Target, an AAA domain-containing protein: MKIIAVINHKGGTGKTTSTLNIGAGLARAKKRTLLIDIDPQSNLTEGLGFRDVKVSIYDSIKSDTPLPIENISEYLDIVPSSLDLLGAEIELVSRLGRETIVKRLLKAVDGKYDYVLIDCAPALGMLTVNALVAADTVLIPLEAEYFAYRGIDRLVSIISDVRTHYNENLTIGGVFITKINPRRVITEQITDSIKKYFSDKLFDTSIRVNVALIEAQLKGVDVFEYAPLSNGAVDYENLTEEILVKL

Starting design, a 65-residue minibinder: MDEFEALFEEFLDTFEYNMQIVEYFLKHNPKGEHYGAFLEFLGLFIKEMSEFIEDLIEVYKEENQ

The two are predicted to dock like this:
Amino acid sequence: MKIIAVINHKGGTGKTTSTLNIGAGLARAKKRTLLIDIDPQSNLTEGLGFRDVKVSIYDSIKSDTPLPIENISEYLDIVPSSLDLLGAEIELVSRLGRETIVKRLLKAVDGKYDYVLIDCAPALGMLTVNALVAADTVLIPLEAEYFAYRGIDRLVSIISDVRTHYNENLTIGGVFITKINPRRVITEQITDSIKKYFSDKLFDTSIRVNVALIEAQLKGVDVFEYAPLSNGAVDYENLTEEILVKL
Amino acid sequence: MDEFEALFEEFLDTFEYNMQIVEYFLKHNPKGEHYGAFLEFLGLFIKEMSEFIEDLIEVYKEENQ
């Protein structure tokens, strides 16, 4: 079972869109896939059509009960989130074993999935630490913007601290660019700068700007179901294939 | 200024997220056992914001050289 944390504390990077559509891509490749939404804003949960969630990952974190797994399709399941996770950021600060809760909860599903994707909170708090302690590797979406990697040092630092103290095998599996517009001249300058900084950690596949990605999420479905011929569907399929080869 | 503005927007987004945590705690009855944890969280919040301010100052100095 490969556990992948999809993380960027900076908003608007396509983190949730990527978790949703990479998860769907892995499931379409017949990999048993579990999505975990650990973001209190619940964008992944809502983006897959789950509304008014009664039992979420918060209940498992709080009470050490089994993860509330919901089925999406034959190869795809989700653990939904709720806004109550905002309380966990404080509640966990004083709790014994606070860094390893998600890791322990995931032990109960070991061998049931080929891949687990954790959609992390847009912060570097205790929920994000839990995801990193549980993960084998990290995927970092970066928006195709000038200065896109500004502030990445804080993320790299926390990954290094988690590796040192809790999870010695944690790696950065890769970085990929989202919301790219290849027709703009400045796009090449931006991508060259990102490639220079990340070198071989930068994936070959980039995700183009595509309205179908937004529309699919609003309808509670993945882009392959909503618009299978869209640029977004092509790009996430290619990214999924690259993930299967490299991770 | 594009770099400064981008970093400042990240600072504001991070501040707003942490304030949601604070407001959630206060709304759900701060009389509980978690006041010590709440104060520790506030320390982490302030430390994170201070690091952003240091980065903003650095970007400002670079733009004025």

All structures and effects on binding described here are computed predictions, not measurements.

## Step 1: I21W and F38M

Together, I21W and F38M are predicted to render the binder far less potent at binding the target. In the starting design, I21 on helix 1 rests against target L86, E89 and I90, and F38 on helix 2 also meets I90. The variant cannot be placed reliably on the target, so its contacts are unknown. Tryptophan may overfill the site, but its effect cannot be separated from that of F38M. Neither substitution is kept.

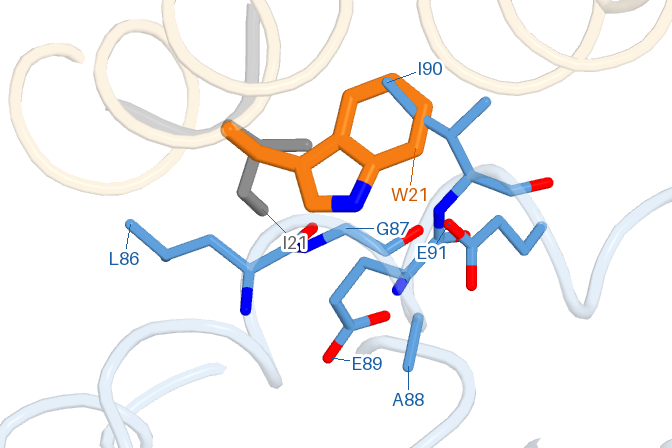
I21W overlaid on the starting pose near target L86, E89 and I90, with the old side chain gray, the new one orange and target residues blue. Here and below, any dashes link polar atoms that lie close in one sampled model; the text goes by what most predictions agree on, which may be fewer bonds.

## Step 2: Y17N

Introducing Y17N gives looser predicted binding. On helix 1, the tyrosine ring lies against a largely nonpolar patch formed by target P40, L86, P122 and A123. Asparagine only grazes the last two, and is probably too short and polar to cover this surface. Y17 stays.

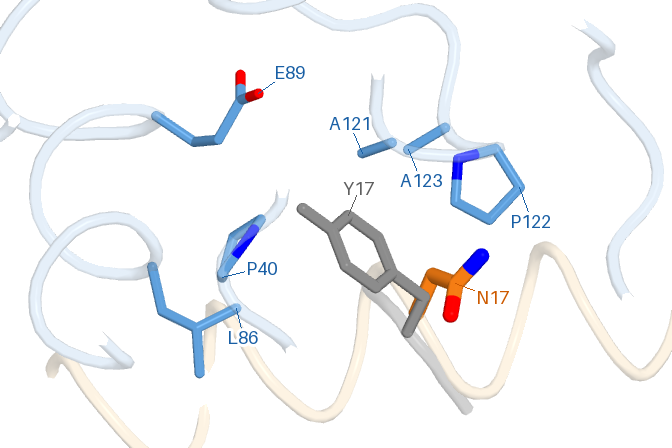
Y17N beside target P40, L86, P122 and A123.

## Step 3: Y17R and Y24F

With Y17R and Y24F in helix 1, the binder is expected to bind more loosely. R17 retains only target P122 among the tyrosine's partners. F24 still covers target D84, L86 and G87 but lacks the hydroxyl that hydrogen-bonds to D84, and binder A37 loses target V93. Either substitution could be responsible, and both are dropped.

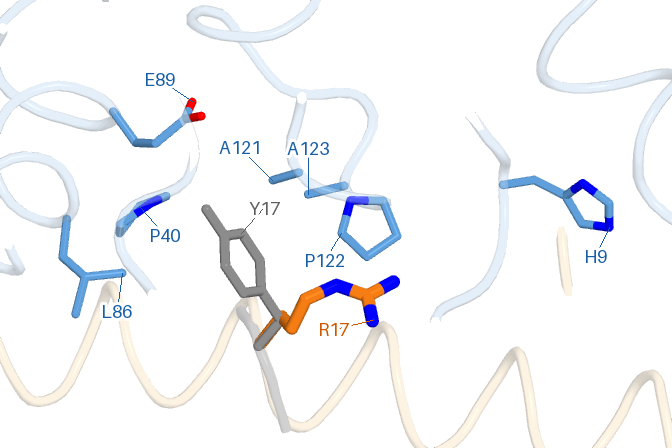
Y17R among target P40, L86, E89, P122 and A123.

## Step 4: Y17W

The binder is changed by Y17W, with no net effect on predicted binding. The indole preserves the contacts with target P40, L86, P122 and A123 and adds A121. Elsewhere, the salt bridge to target R154 passes from binder D55 to E48. Taken with the asparagine and arginine variants, this suggests that the patch prefers a broad aromatic face. The running best keeps tyrosine.

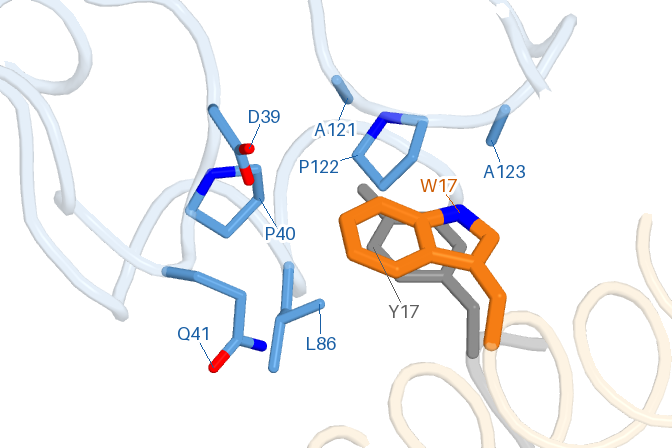
Y17W with target P40, L86, A121, P122 and A123.

## Step 5: Y24N and A37S

Benchmarked against the running best, the variant carrying Y24N and A37S ranks lower for predicted binding. N24 reaches only target L86, giving up G87 and both the packing and the hydrogen bond with D84. On helix 2, S37 keeps target I90 and trades V93 for a hydrogen bond to S94. Loss of the ring is a plausible cause, although this step does not isolate it. The pair is set aside.

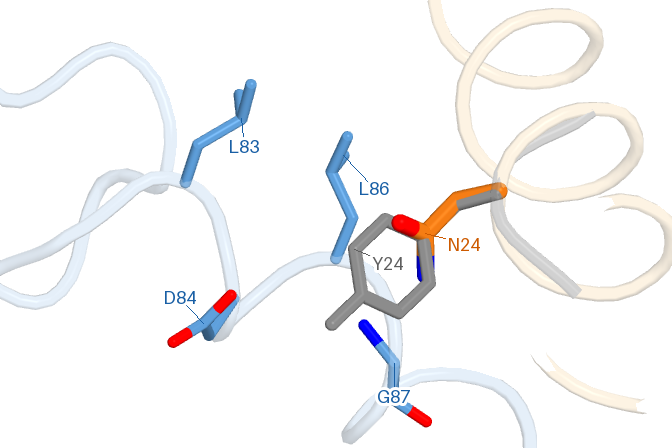
Y24N next to target D84, L86 and G87.

## Step 6: D2K and F52W

With D2K and F52W introduced, the computed affinity holds steady. Binder position 2, in the N-terminal loop, only brushes target F147 whichever charge it carries. On helix 2, W52 leans on target R154 as phenylalanine does, so the larger ring finds no new partner. Neither substitution is carried forward.

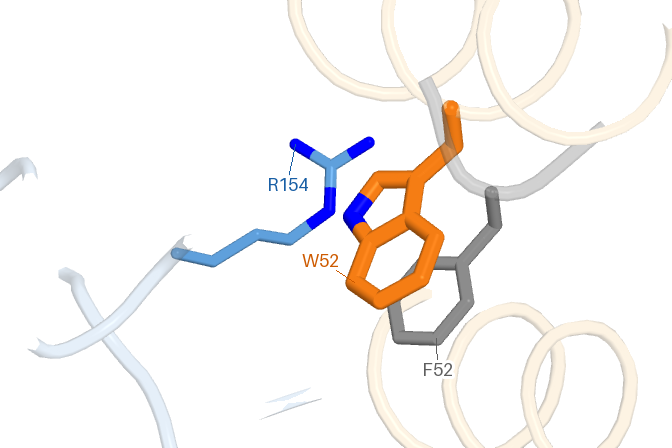
F52W alongside target R154.

## Step 7: H34R

H34R leaves the binder's predicted binding neither stronger nor weaker. The histidine, in the loop between the helices, touches target E91. Arginine keeps that contact and adds a salt bridge, while binder A37 loses target V93. An ion pair on a loop may gain little because water competes for both charges. H34 is retained.

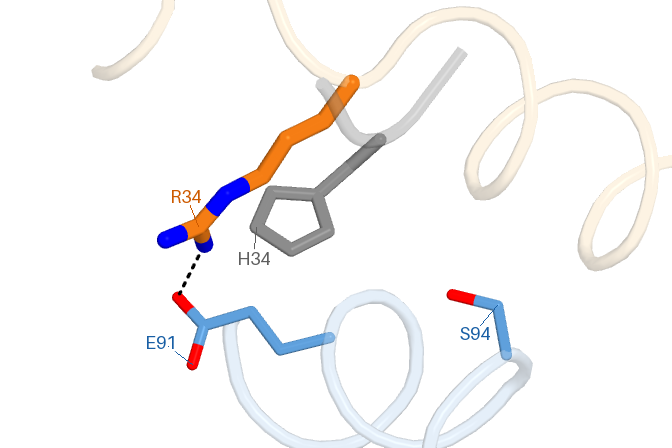
H34R near target E91 and S94.

## Step 8: D2R and L7E

If D2R and L7E are introduced, modelled binding stays steady. R2 has no lasting contact with the target. On helix 1, E7 exchanges the leucine's packing against target R150 for a salt bridge to R154, and binder E62 pairs with R150. The acid complements this basic surface, but the pair brings no overall advantage and is not kept.

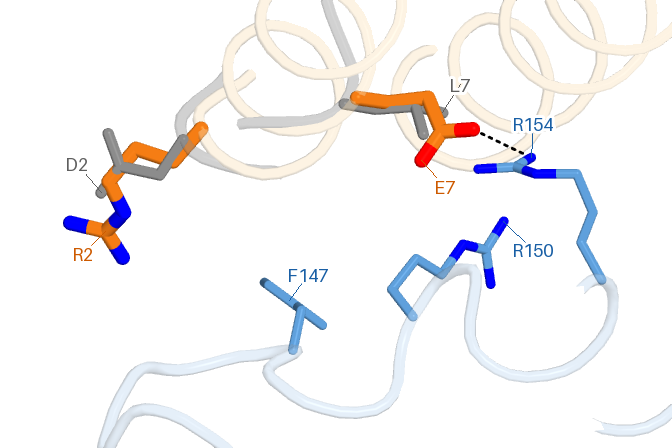
L7E and D2R with target F147, R150 and R154.

## Step 9: L7Y and E10Q

Once L7Y and E10Q are in place on helix 1, the binder is predicted to bind as before. Y7 takes over the leucine's contact with target R150. Q10 gives up the glutamate's hydrogen bond to target H9, instead lying against target K10 and bonding to the R150 backbone. One polar contact appears to offset another, and the starting design remains the running best.

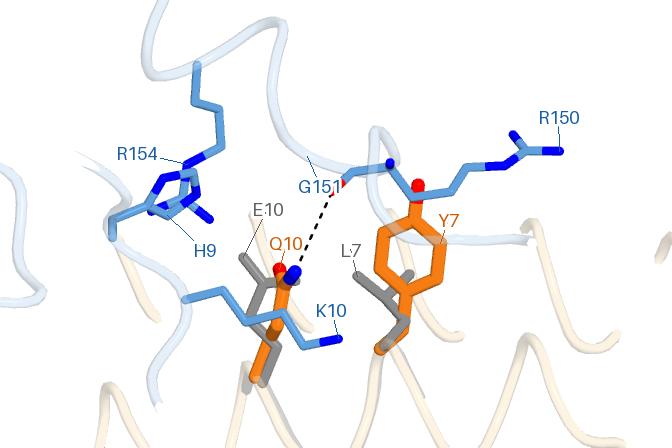
E10Q and L7Y facing target H9, K10 and R150.

## Step 10: E40R

Changing helix 2 by E40R has no net effect on computed binding. Both side chains touch target V93, and arginine adds a hydrogen bond to S94, while binder A37 loses its contact with V93. Tolerance of the reversal suggests that the sign of the charge matters little here. The substitution is not retained.

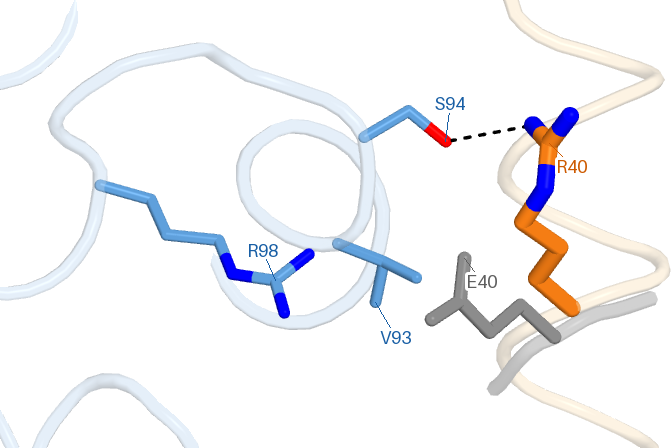
E40R beside target V93, S94 and R98.

## Step 11: I21V

Against the running best, the I21V variant ranks higher for predicted binding. Valine, one carbon smaller, keeps target E89 and I90 and releases L86. Binder Y17, a helical turn away, now packs against and hydrogen-bonds to target E89. Binder E10 also gains packing with target H9, although A37 loses target V93. The smaller branched side chain may let helix 1 settle more favorably, which would fit the result for the pair containing I21W. This variant becomes the running best.

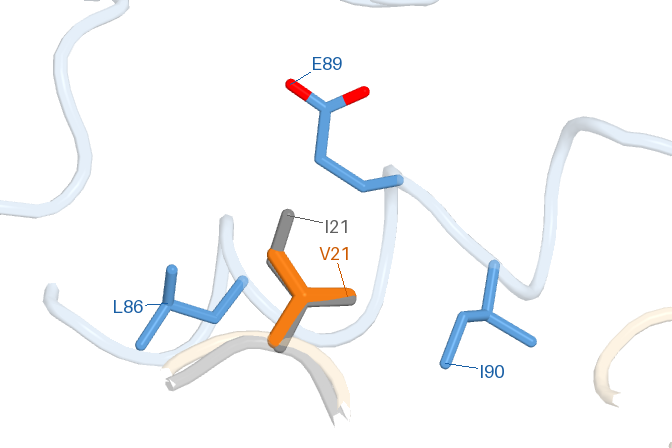
I21V with target L86, E89 and I90.

## Step 12: L7W

With L7W introduced, predicted affinity falls. In the running best, L7 only skims target R150, whereas tryptophan makes fuller contact with it. The contacts do not explain the decline, particularly as tyrosine is tolerated here in step 9. L7 stays.

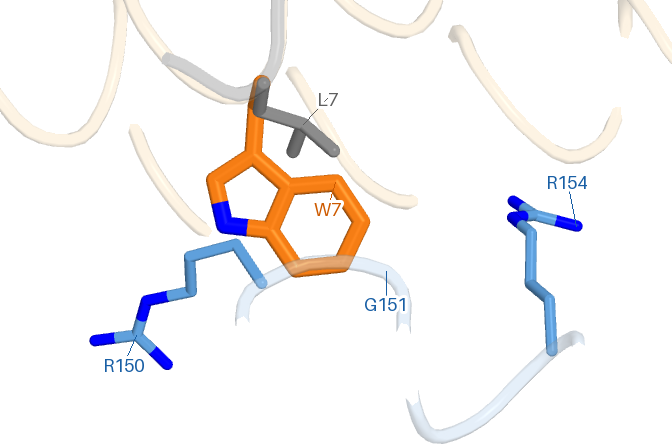
L7W near target R150, G151 and R154.

## Step 13: E10M and T14S

E10M and T14S are predicted to render the binder neither more nor less potent at binding. M10 replaces the hydrogen bond to target H9 with broader packing across target H9, K10 and G151. Position 14, also on helix 1, has no persistent partner as either residue. Binder D13 gains a hydrogen bond to the target G11 backbone, while Y17 loses target P122. These changes may cancel out, and the pair is not kept.

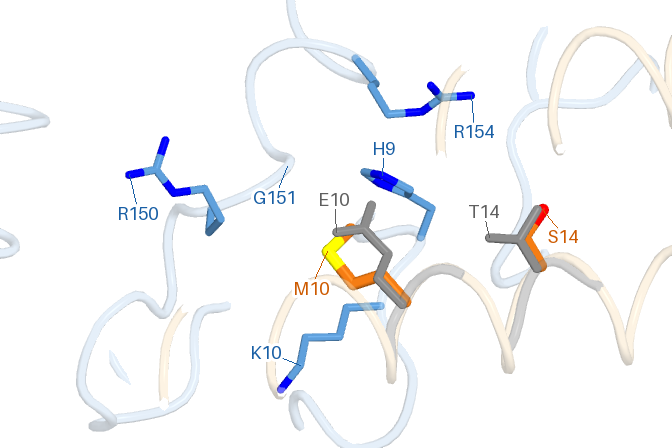
E10M and T14S shown with target H9, K10 and G151.

## Step 14: E10I and E40I

Introducing E10I and E40I gives tighter predicted binding. I10 lies against target H9 and K10, without the former hydrogen bond. I40 keeps target V93 and forfeits the salt bridge that E40 makes to target R98 in the running best. Elsewhere, binder E9 forms a salt bridge with target K10, and backbone hydrogen bonds link binder D13 to target G11 and binder E51 to target R154.

Isoleucine plausibly suits the nonpolar V93, and it costs less than glutamate to remove from water at either site. Neither substitution can be credited alone, and both join I21V in the running best.

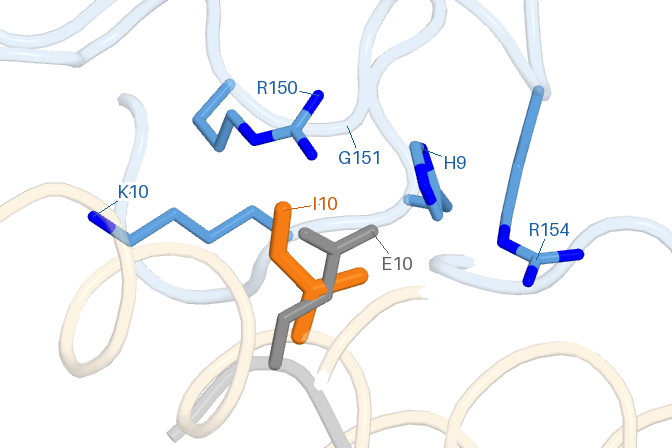
E10I next to target H9 and K10.

## Step 15: A37Y

With A37Y in helix 2, the binder is expected to hold the target more loosely. Alanine sits against target I90, and tyrosine keeps that contact while extending to S94. No lost contact accounts for the result, though the ring may be too bulky for so close an approach. A37 is retained.

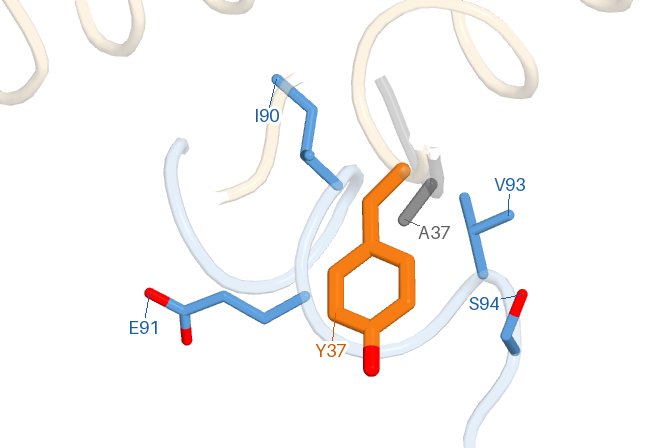
A37Y among target I90, E91, V93 and S94.

## Step 16: F25Y and F52M

The binder is changed by F25Y and F52M, and predicted binding is enhanced. Both positions keep their partners: Y25 on helix 1 meets target I90, and M52 on helix 2 meets target R154. That arginine gains a salt bridge to binder E48 while losing its bridge to D55 and its backbone hydrogen bond with E51, and binder I10 loses target H9. Flexible methionine may accommodate the arginine better, but the contacts give no clear explanation or way to divide the credit. Both substitutions enter the running best.

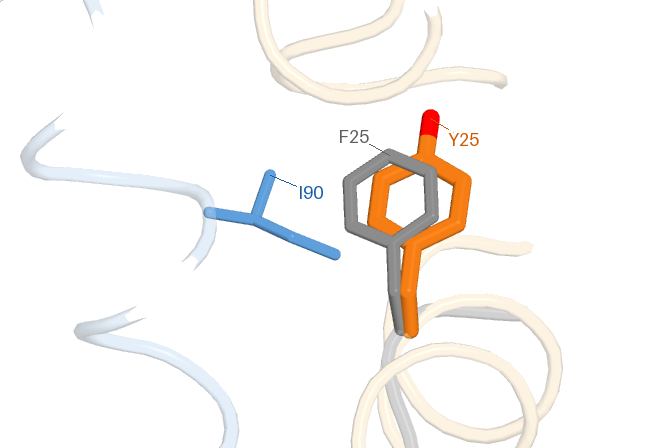
F25Y alongside target I90.

## Step 17: A37S

Compared with the running best, the A37S variant ranks about equally for predicted binding. Serine stays against target I90 and swaps the V93 contact for a hydrogen bond to S94. The position thus appears to accept small side chains, which points to Y24N as the likelier cause of the decline in step 5, albeit in a different background. Alanine stays.

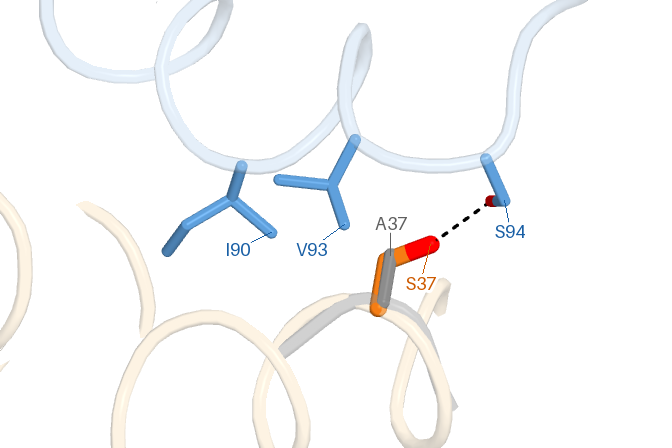
A37S beside target I90, V93 and S94.

## Step 18: A6S and Y24E

With A6S and Y24E introduced on helix 1, computed affinity falls sharply. S6 hydrogen-bonds to the backbone of target F147, which alanine scarcely reaches. E24 keeps only the packing with target L86 and brings a negative charge close to D84, the tyrosine's former hydrogen-bond partner. Binder H34 also loses target E91. Repulsion combined with loss of the ring is the likely cause, although A6S is not tested alone. Neither is kept.

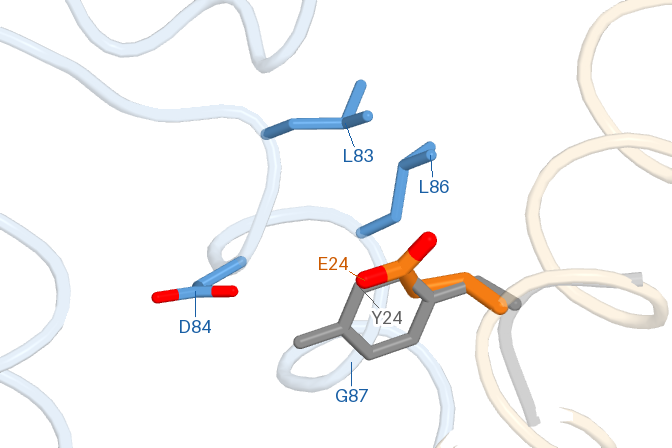
Y24E near target D84, L86 and G87.

## Final design and target preferences

The overall best design is the step 16 variant, which carries E10I, I21V, F25Y, E40I and F52M. It ranks far above the starting design for predicted binding, and its interface is modelled with confidence.

Final sequence: MDEFEALFEIFLDTFEYNMQVVEYYLKHNPKGEHYGAFLIFLGLFIKEMSEMIEDLIEVYKEENQ

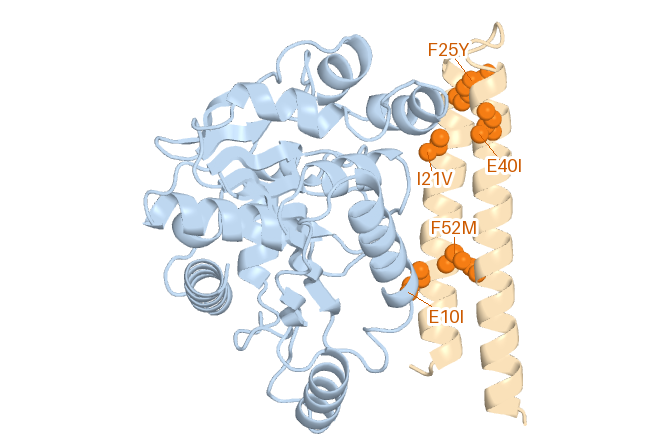
The final complex, with the target pale blue, the binder pale orange and the side chains that differ from the start as orange spheres.

The predictions favor a binder that covers the target surface around L86 and I90 with closely fitted, largely nonpolar side chains. Binder position 17 suits an aromatic ring, tyrosine or tryptophan, over target P40, L86 and A123. Position 24 suits tyrosine, which combines packing with a hydrogen bond to target D84. Around target I90, the favored arrangement is valine at 21 and a small residue at 37, accompanied by rings at 25, 38 and 41, whose individual importance is not established.

Beyond this patch, the predictions favor isoleucines over glutamates at binder positions 10 and 40, and methionine at 52 together with tyrosine at 25, each supported only as a pair. Binder E3, E9, E48 and E51 complement target R150, K10 and R154, but an added salt bridge or hydrogen bond often leaves predicted binding unchanged.

The predictions argue against losing the ring at binder position 17 or 24, and especially against an acid facing target D84. They also disfavor tryptophan at 7, tyrosine at 37 and the combination of tryptophan at 21 with methionine at 38.